# Minibinder variants against gluconolactonase

The target was gluconolactonase.

Target sequence: MQATCQGKLRQNGPWRFRTAVRPDGRTLVCAESWAKRLTSFDVAADGKLSNRRVWADLVGPPDGICFDTEGAIWYADVPNACCRRVREGGELLDEVKLDRGAFACMLGGPDRTTLYVTAAKWFGMDKMDQMGGTGQVLSVEVETAGAGWPHG

Starting binder sequence: SEEEIKKIFKNLSLEDLLKFLITMVMIKGPSLTEIDMKTGKKVKVSTKEFLKWLKKAIKEEAKATIPDDPELMKEIEELLKEV

Here is the predicted structure of the unmutated complex.
Amino acid sequence: MQATCQGKLRQNGPWRFRTAVRPDGRTLVCAESWAKRLTSFDVAADGKLSNRRVWADLVGPPDGICFDTEGAIWYADVPNACCRRVREGGELLDEVKLDRGAFACMLGGPDRTTLYVTAAKWFGMDKMDQMGGTGQVLSVEVETAGAGWPHG
Amino acid sequence: SEEEIKKIFKNLSLEDLLKFLITMVMIKGPSLTEIDMKTGKKVKVSTKEFLKWLKKAIKEEAKATIPDDPELMKEIEELLKEV
Repeated sequence: MQATCQGKLRQNGPWRFRTAVRPDGRTLVCAESWAKRLTSFDVAADGKLSNRRVWADLVGPPDGICFDTEGAIWYADVPNACCRRVREGGELLDEVKLDRGAFACMLGGPDRTTLYVTAAKWFGMDKMDQMGGTGQVLSVEVETAGAGWPHG
Repeated sequence: SEEEIKKIFKNLSLEDLLKFLITMVMIKGPSLTEIDMKTGKKVKVSTKEFLKWLKKAIKEEAKATIPDDPELMKEIEELLKEV
């Protein structure tokens, strides 16, 4: 089941790795893998989403995403085996190349400058059953620290 | 090994921990390898033990972050049962 950018965080099962909230809690961004797009919404105090718009058009399908303190987004790219850091609009700022598909990326560690990536071998949609046992967590030091959870 | 896992993932936010949980469930396997890309250093941990720690960490972080929202805590606990 594909998550949709419809407005509520709970509507489509395991939606969490494809969304990120800007540190001020006022903007949510959702990855639309097949559209190769990041879509943003305004977040009201009651959690309602509005003002759906394109945050970025991308060169590859985004999966897991996270914000950093400069407002850029890291996105994981499964078929192209990388994570890319982009600014609003889609300009490429940084790239980390992997030997397998990247599914999610998060910034953590003592200074919040360690990019953790969950990765696994990707053999295509028709061979997902071959991914078992190929999972890895990778860590890469990056320059711009991750943004904390504004609500926790 | 719980202490080893904690050292690896220190300072992850609730959202980041949830993303890790969902992704690890999707990957399925008997073990997880952590690799520092700079050094190539490898640490092997049980996927079962990692998921157990992760669920605990998510619950504790949620309590610290949103103590006054019992309905959201209930939703988080229900999500954790799905994995």

Every structure and every effect on binding described here was computed rather than measured in an experiment.

## The binder's helices, loops and first strand

The first design combined I8W, N11D and I27N. In the starting binder, which served as the baseline, the I8 backbone hydrogen-bonded to target Y116, N11 to the backbone of target G109, and I27 lay against target A120 and G135. The design underperformed by a wide margin in silico and could not be placed reliably on the target. Putting polar asparagine on a nonpolar patch may have contributed, but no swap was tested alone.

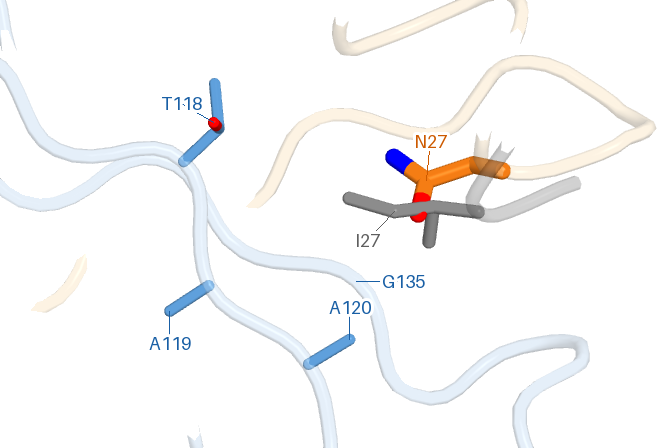
I27N laid onto the baseline pose, with the old side chain in gray, the new one in orange, and target T118, A119, A120 and G135 in blue. Only one of the repeated predictions is pictured each time, with dashes for its possible hydrogen bonds; only those that persist from model to model count as bonds in the text.

L14T changed a residue in helix 2 that had no consistent contact with the target. By the model, this design was far less likely to bind. Its pose was uncertain, and contacts do not explain the result. Leucine may support the binder's own fold better than the smaller, more polar threonine.

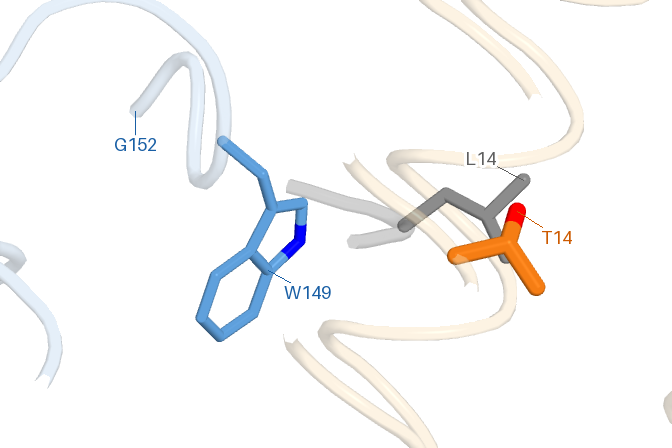
L14T with target W149 and G152.

Next came I8F, L14P and L32I. I8 bonded to target Y116 through its backbone, L14 had no regular partner, and L32 in strand 1 rested on target Q136 and V137. The predicted effect was strongly negative, with no dependable pose. Proline could have disturbed helix 2, although the other swaps may share the blame.

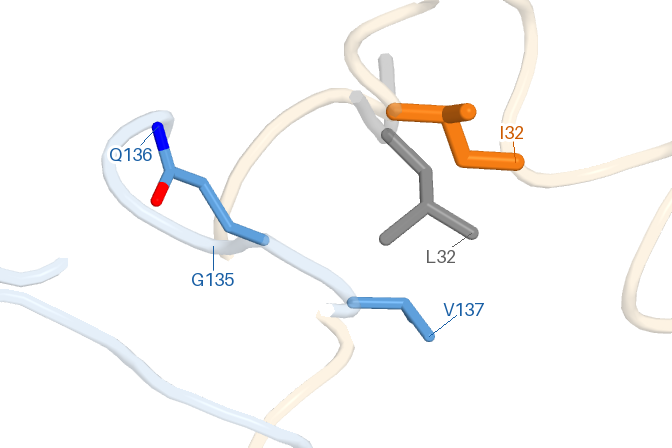
L32I overlaid on the baseline pose, with target G135, Q136 and V137.

E15D, M37R and M73E were made together. E15 touched target W149, M37 lay against target L138 and V140 while pairing its backbone with S139, and M73 made no lasting target contact. The combination was expected to hurt binding greatly, and no reliable complex emerged. Charged arginine plausibly suited the hydrophobic site of M37 poorly, though its effect was not isolated.

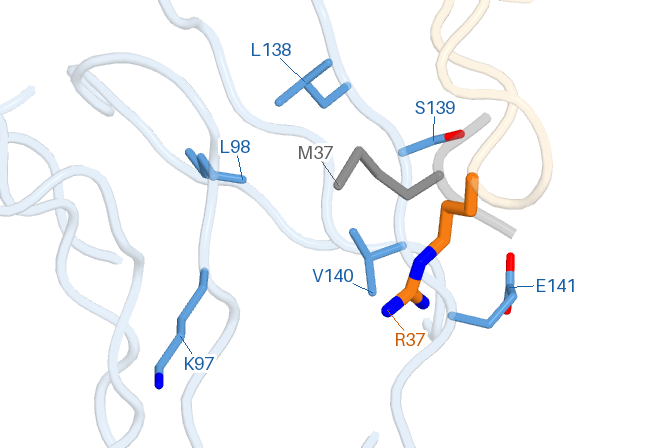
M37R overlaid on the baseline pose, near target L98, L138, S139 and V140.

E34L replaced a strand 1 glutamate that hydrogen-bonded to target S139. This design far outperformed the baseline in silico and took its place. L34 packed against target V137, binder L32 and T33 gained contacts with target G135, and the backbone of binder I35 added a hydrogen bond to target S139. Covering the nonpolar valine with leucine probably helped the two strands pair more closely.

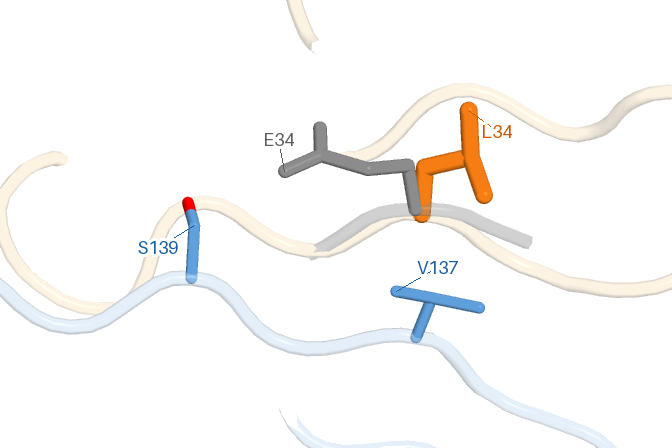
E34L with target V137 and S139.

With L34 retained, the next design added S13G, I35W and E71D. S13 touched target G148 and H151, I35 contacted target Q136 and paired with the V137 and S139 backbones, and E71 had no persistent target contact. The predicted effect was negative. W35 kept the pairing and reached target L138, but G13 lost the serine's contacts and binder E15 lost those with target A20 and V21. A more flexible loop is one possible cause, which cannot be separated from the other swaps.

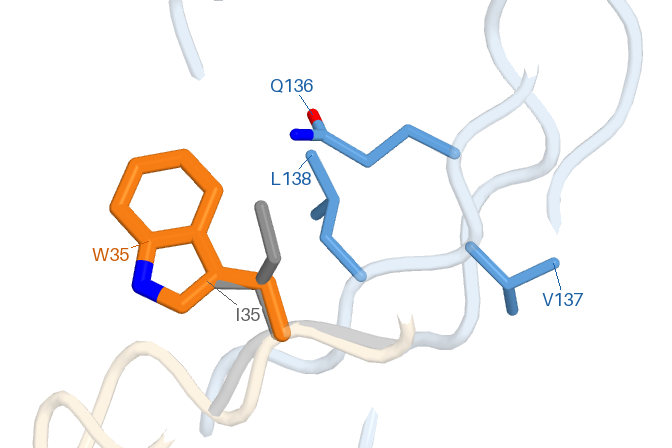
I35W with target Q136, V137 and L138.

## Helix 2 and the surface around target M106

D16E lengthened an acidic side chain that rested on target M106. Predicted binding was essentially unchanged, and the baseline stood. E16 kept that contact and formed a salt bridge with target R112. Other contacts both appeared and disappeared, perhaps offsetting any benefit from the charge pair.

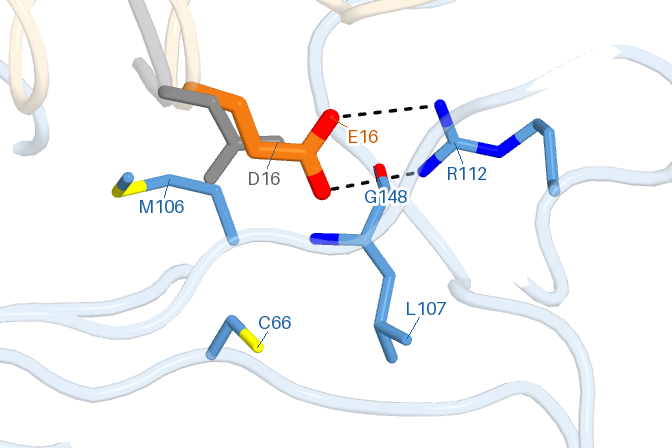
D16E near target M106, L107 and R112.

D16K changed the same M106-facing residue, alongside V25A and K42E at two positions without regular target contacts. The model rated this design less likely to bind. K16 still touched target M106 and bonded to the backbone of target G152, but binder S13 and E15 lost contacts. Lysine may be unfavorable near positively charged target R112, or the other swaps may have affected the fold.

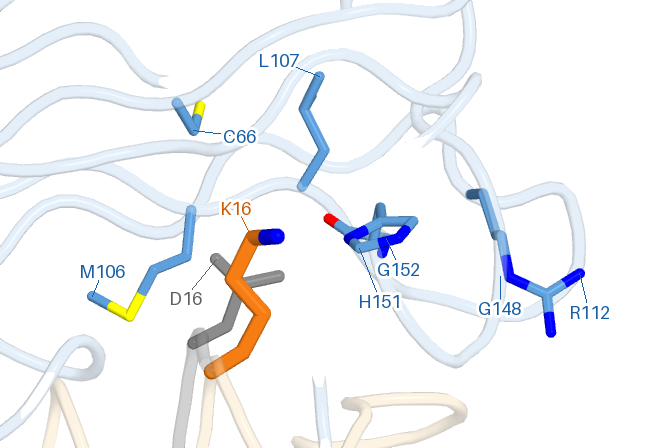
D16K near target M106, R112, H151 and G152.

F20M replaced an aromatic ring that contacted target M106, Y116, T118 and V137. The swap was expected to help and was carried forward. Of those partners, M20 retained only M106, while binder I27 gained target A119. The slimmer, more flexible methionine may have let helix 2 settle more comfortably, despite touching less of the target itself.

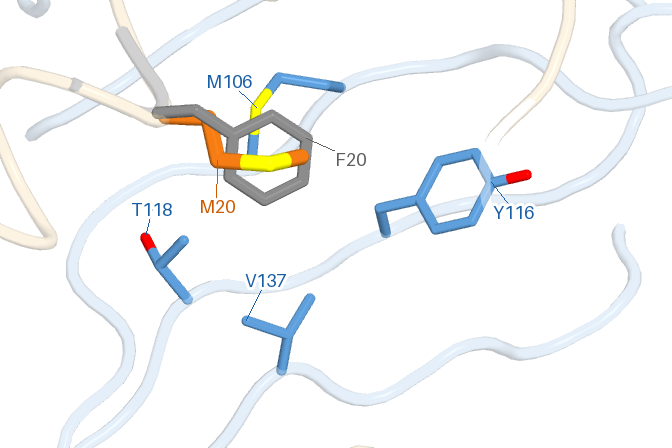
F20M with target M106, Y116, T118 and V137.

## Strand 1 and the end of helix 2

L32T, I35D and D36T all fell in strand 1. L32 touched target G135, I35 lay against target Q136 and L138 with backbone bonds to V137 and S139, and D36 only grazed target S139. The design underperformed severely in silico. T32 and D35 made only glancing contacts, the backbone pairing at position 35 disappeared, and binder T33 lost its bond to target G135. Exchanging hydrophobic side chains for polar ones probably loosened the strand, though no single swap can be held responsible.

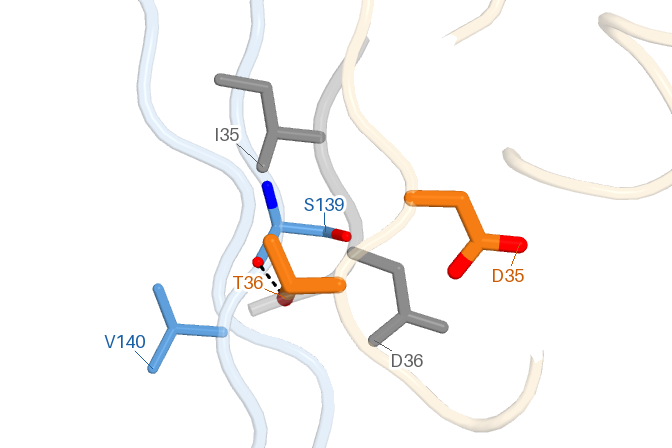
I35D and D36T with target S139 and V140, the old binder laid onto the new pose.

I27V shortened a helix 2 side chain that sat against target A119 and A120. Binding became less likely, by the model. V27 reached only A120, and binder I22 and L79 lost contact with target W15. The extra carbon of isoleucine appeared to fill space beside the small alanines that valine could not.

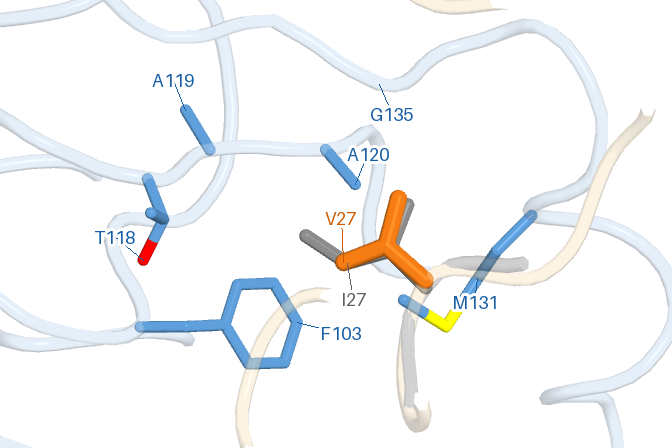
I27V near target F103, T118, A119 and A120.

T33D put a charge on a residue whose backbone paired with target G135 and V137. The predicted effect was neutral, and T33 was kept. D33 made the same bonds, suggesting that this position worked mainly through its backbone.

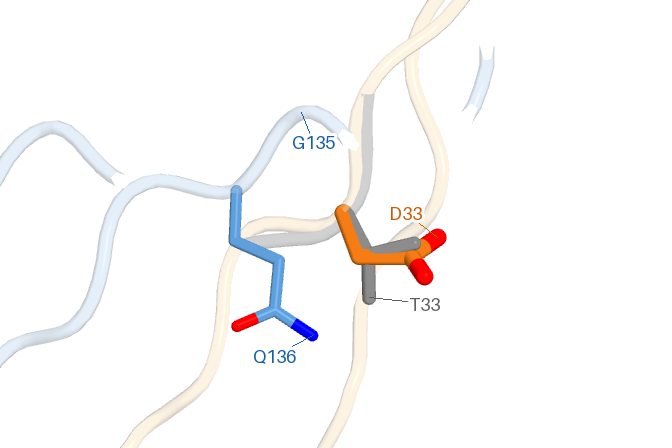
T33D with target G135 and Q136.

## The binder's loops, helix 4 and strand 1

D69H removed a loop aspartate that formed a salt bridge with target R10. The design performed on a par with the baseline in silico and was not adopted. H69 found no stable partner on the target. The bridge therefore seemed to contribute little, as is common for charge pairs exposed to water.

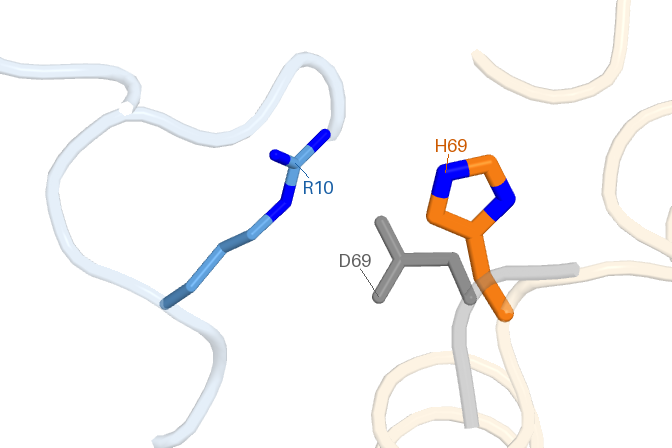
D69H with target R10.

T33V placed a nonpolar side chain at the position paired with target G135 and V137. It was expected neither to help nor to hurt, so the baseline remained. The backbone bonds persisted, as they had with aspartate, again implying that the side chain mattered little.

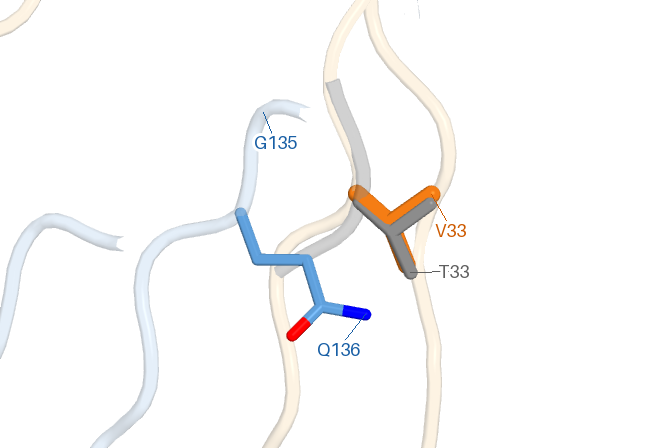
T33V with target G135 and Q136.

Another design combined L12M, I35V and I66R. L12 contacted target M106, G108 and Y116, I35 rested on target Q136 and L138 within the paired strand, and I66 touched target P150. The predicted effect was positive, and all three swaps entered the baseline. M12 kept target M106 and Y116, V35 preserved the packing and strand pairing, and R66 had no regular target contact. Binder I8 took over from F9 against target Y116 and V137, and binder N11 gained target R112. This repacking may explain the gain, but no individual swap can be credited.

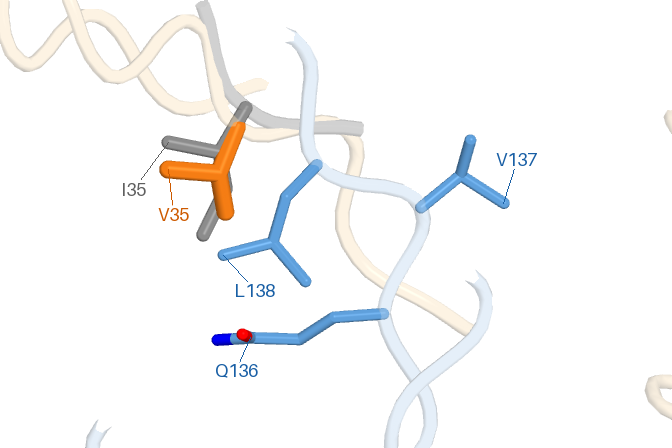
I35V with target Q136, V137 and L138.

E75I altered a helix 4 residue that lay against target L9. By the model, binding was about as likely as before, and E75 stayed. I75 contacted target W15 instead, apparently trading one contact for another of similar worth.

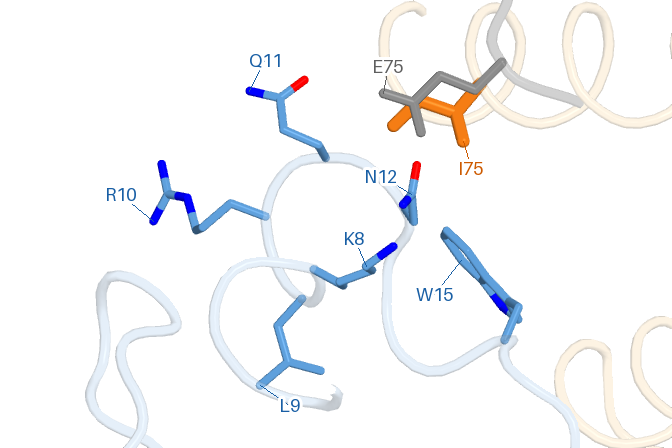
E75I near target L9, R10 and W15.

V35R replaced the valine that touched target Q136 and L138 and paired with V137 and S139. The design roughly matched the baseline in silico and was not carried forward. R35 preserved the pairing and the L138 contact, hydrogen-bonded to Q136 and formed a salt bridge with target D99. It also approached target R100, whose like charge may have cancelled those gains.

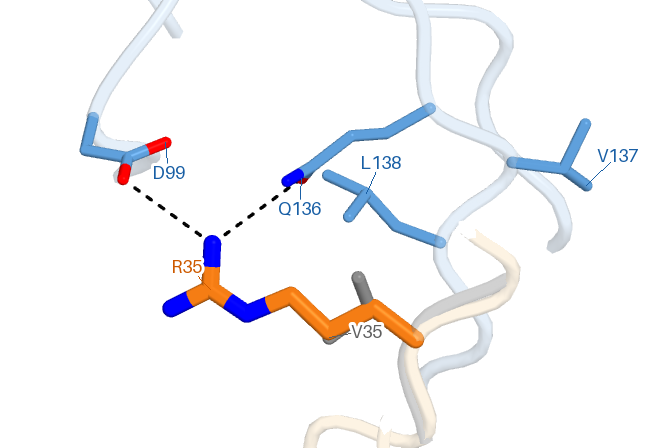
V35R with target D99, Q136, V137 and L138.

## The whole interface

The best design overall carried L12M, F20M, E34L, I35V and I66R, and it far outperformed the starting binder in silico.

Final binder sequence: SEEEIKKIFKNMSLEDLLKMLITMVMIKGPSLTLVDMKTGKKVKVSTKEFLKWLKKAIKEEAKATRPDDPELMKEIEELLKEV

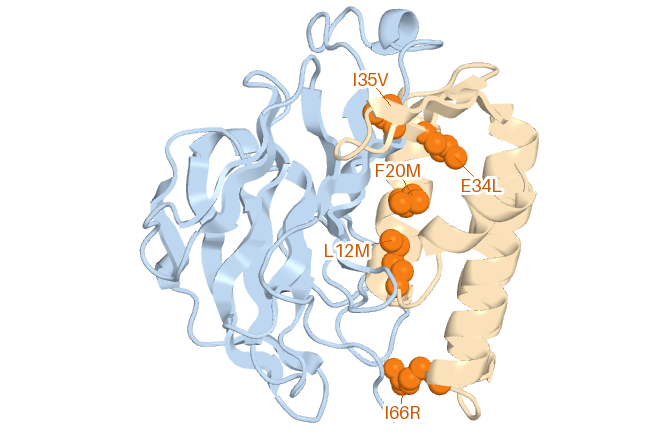
The final complex, with the target in pale blue, the binder in pale orange and the side chains that differ from the start as orange spheres.

The predictions favored a binder that pairs its backbone at positions 33, 35 and 37 with target G135, V137 and S139, supported by hydrophobic side chains. Leucine at 34, against target V137, gave the clearest predicted gain, while L32 covered target G135 and M37 covered target V96, L138 and V140. Position 33 accepted threonine, aspartate or valine, and position 35 accepted isoleucine, valine or arginine.

Along helix 2, the predictions preferred flexible methionine to phenylalanine at 20, against target M106, and isoleucine to valine at 27, against target A119 and A120. In the final model, binder I22, T23 and M26 covered the aromatic patch of target W15, F17 and F103. Binder I8 and M12 met target Y116, and K10 and N11 hydrogen-bonded to the backbone of target G109.

The predictions argued against threonine at binder position 14, even though L14 made no consistent target contact. With less certainty, because the swaps came in groups, they also disfavored proline at 14, lysine at 16, aspartate at 35, and polar or charged replacements at 27, 32 and 37. Adding or removing a salt bridge made little predicted difference, whereas the favored designs combined well-fitted nonpolar side chains with intact strand pairing.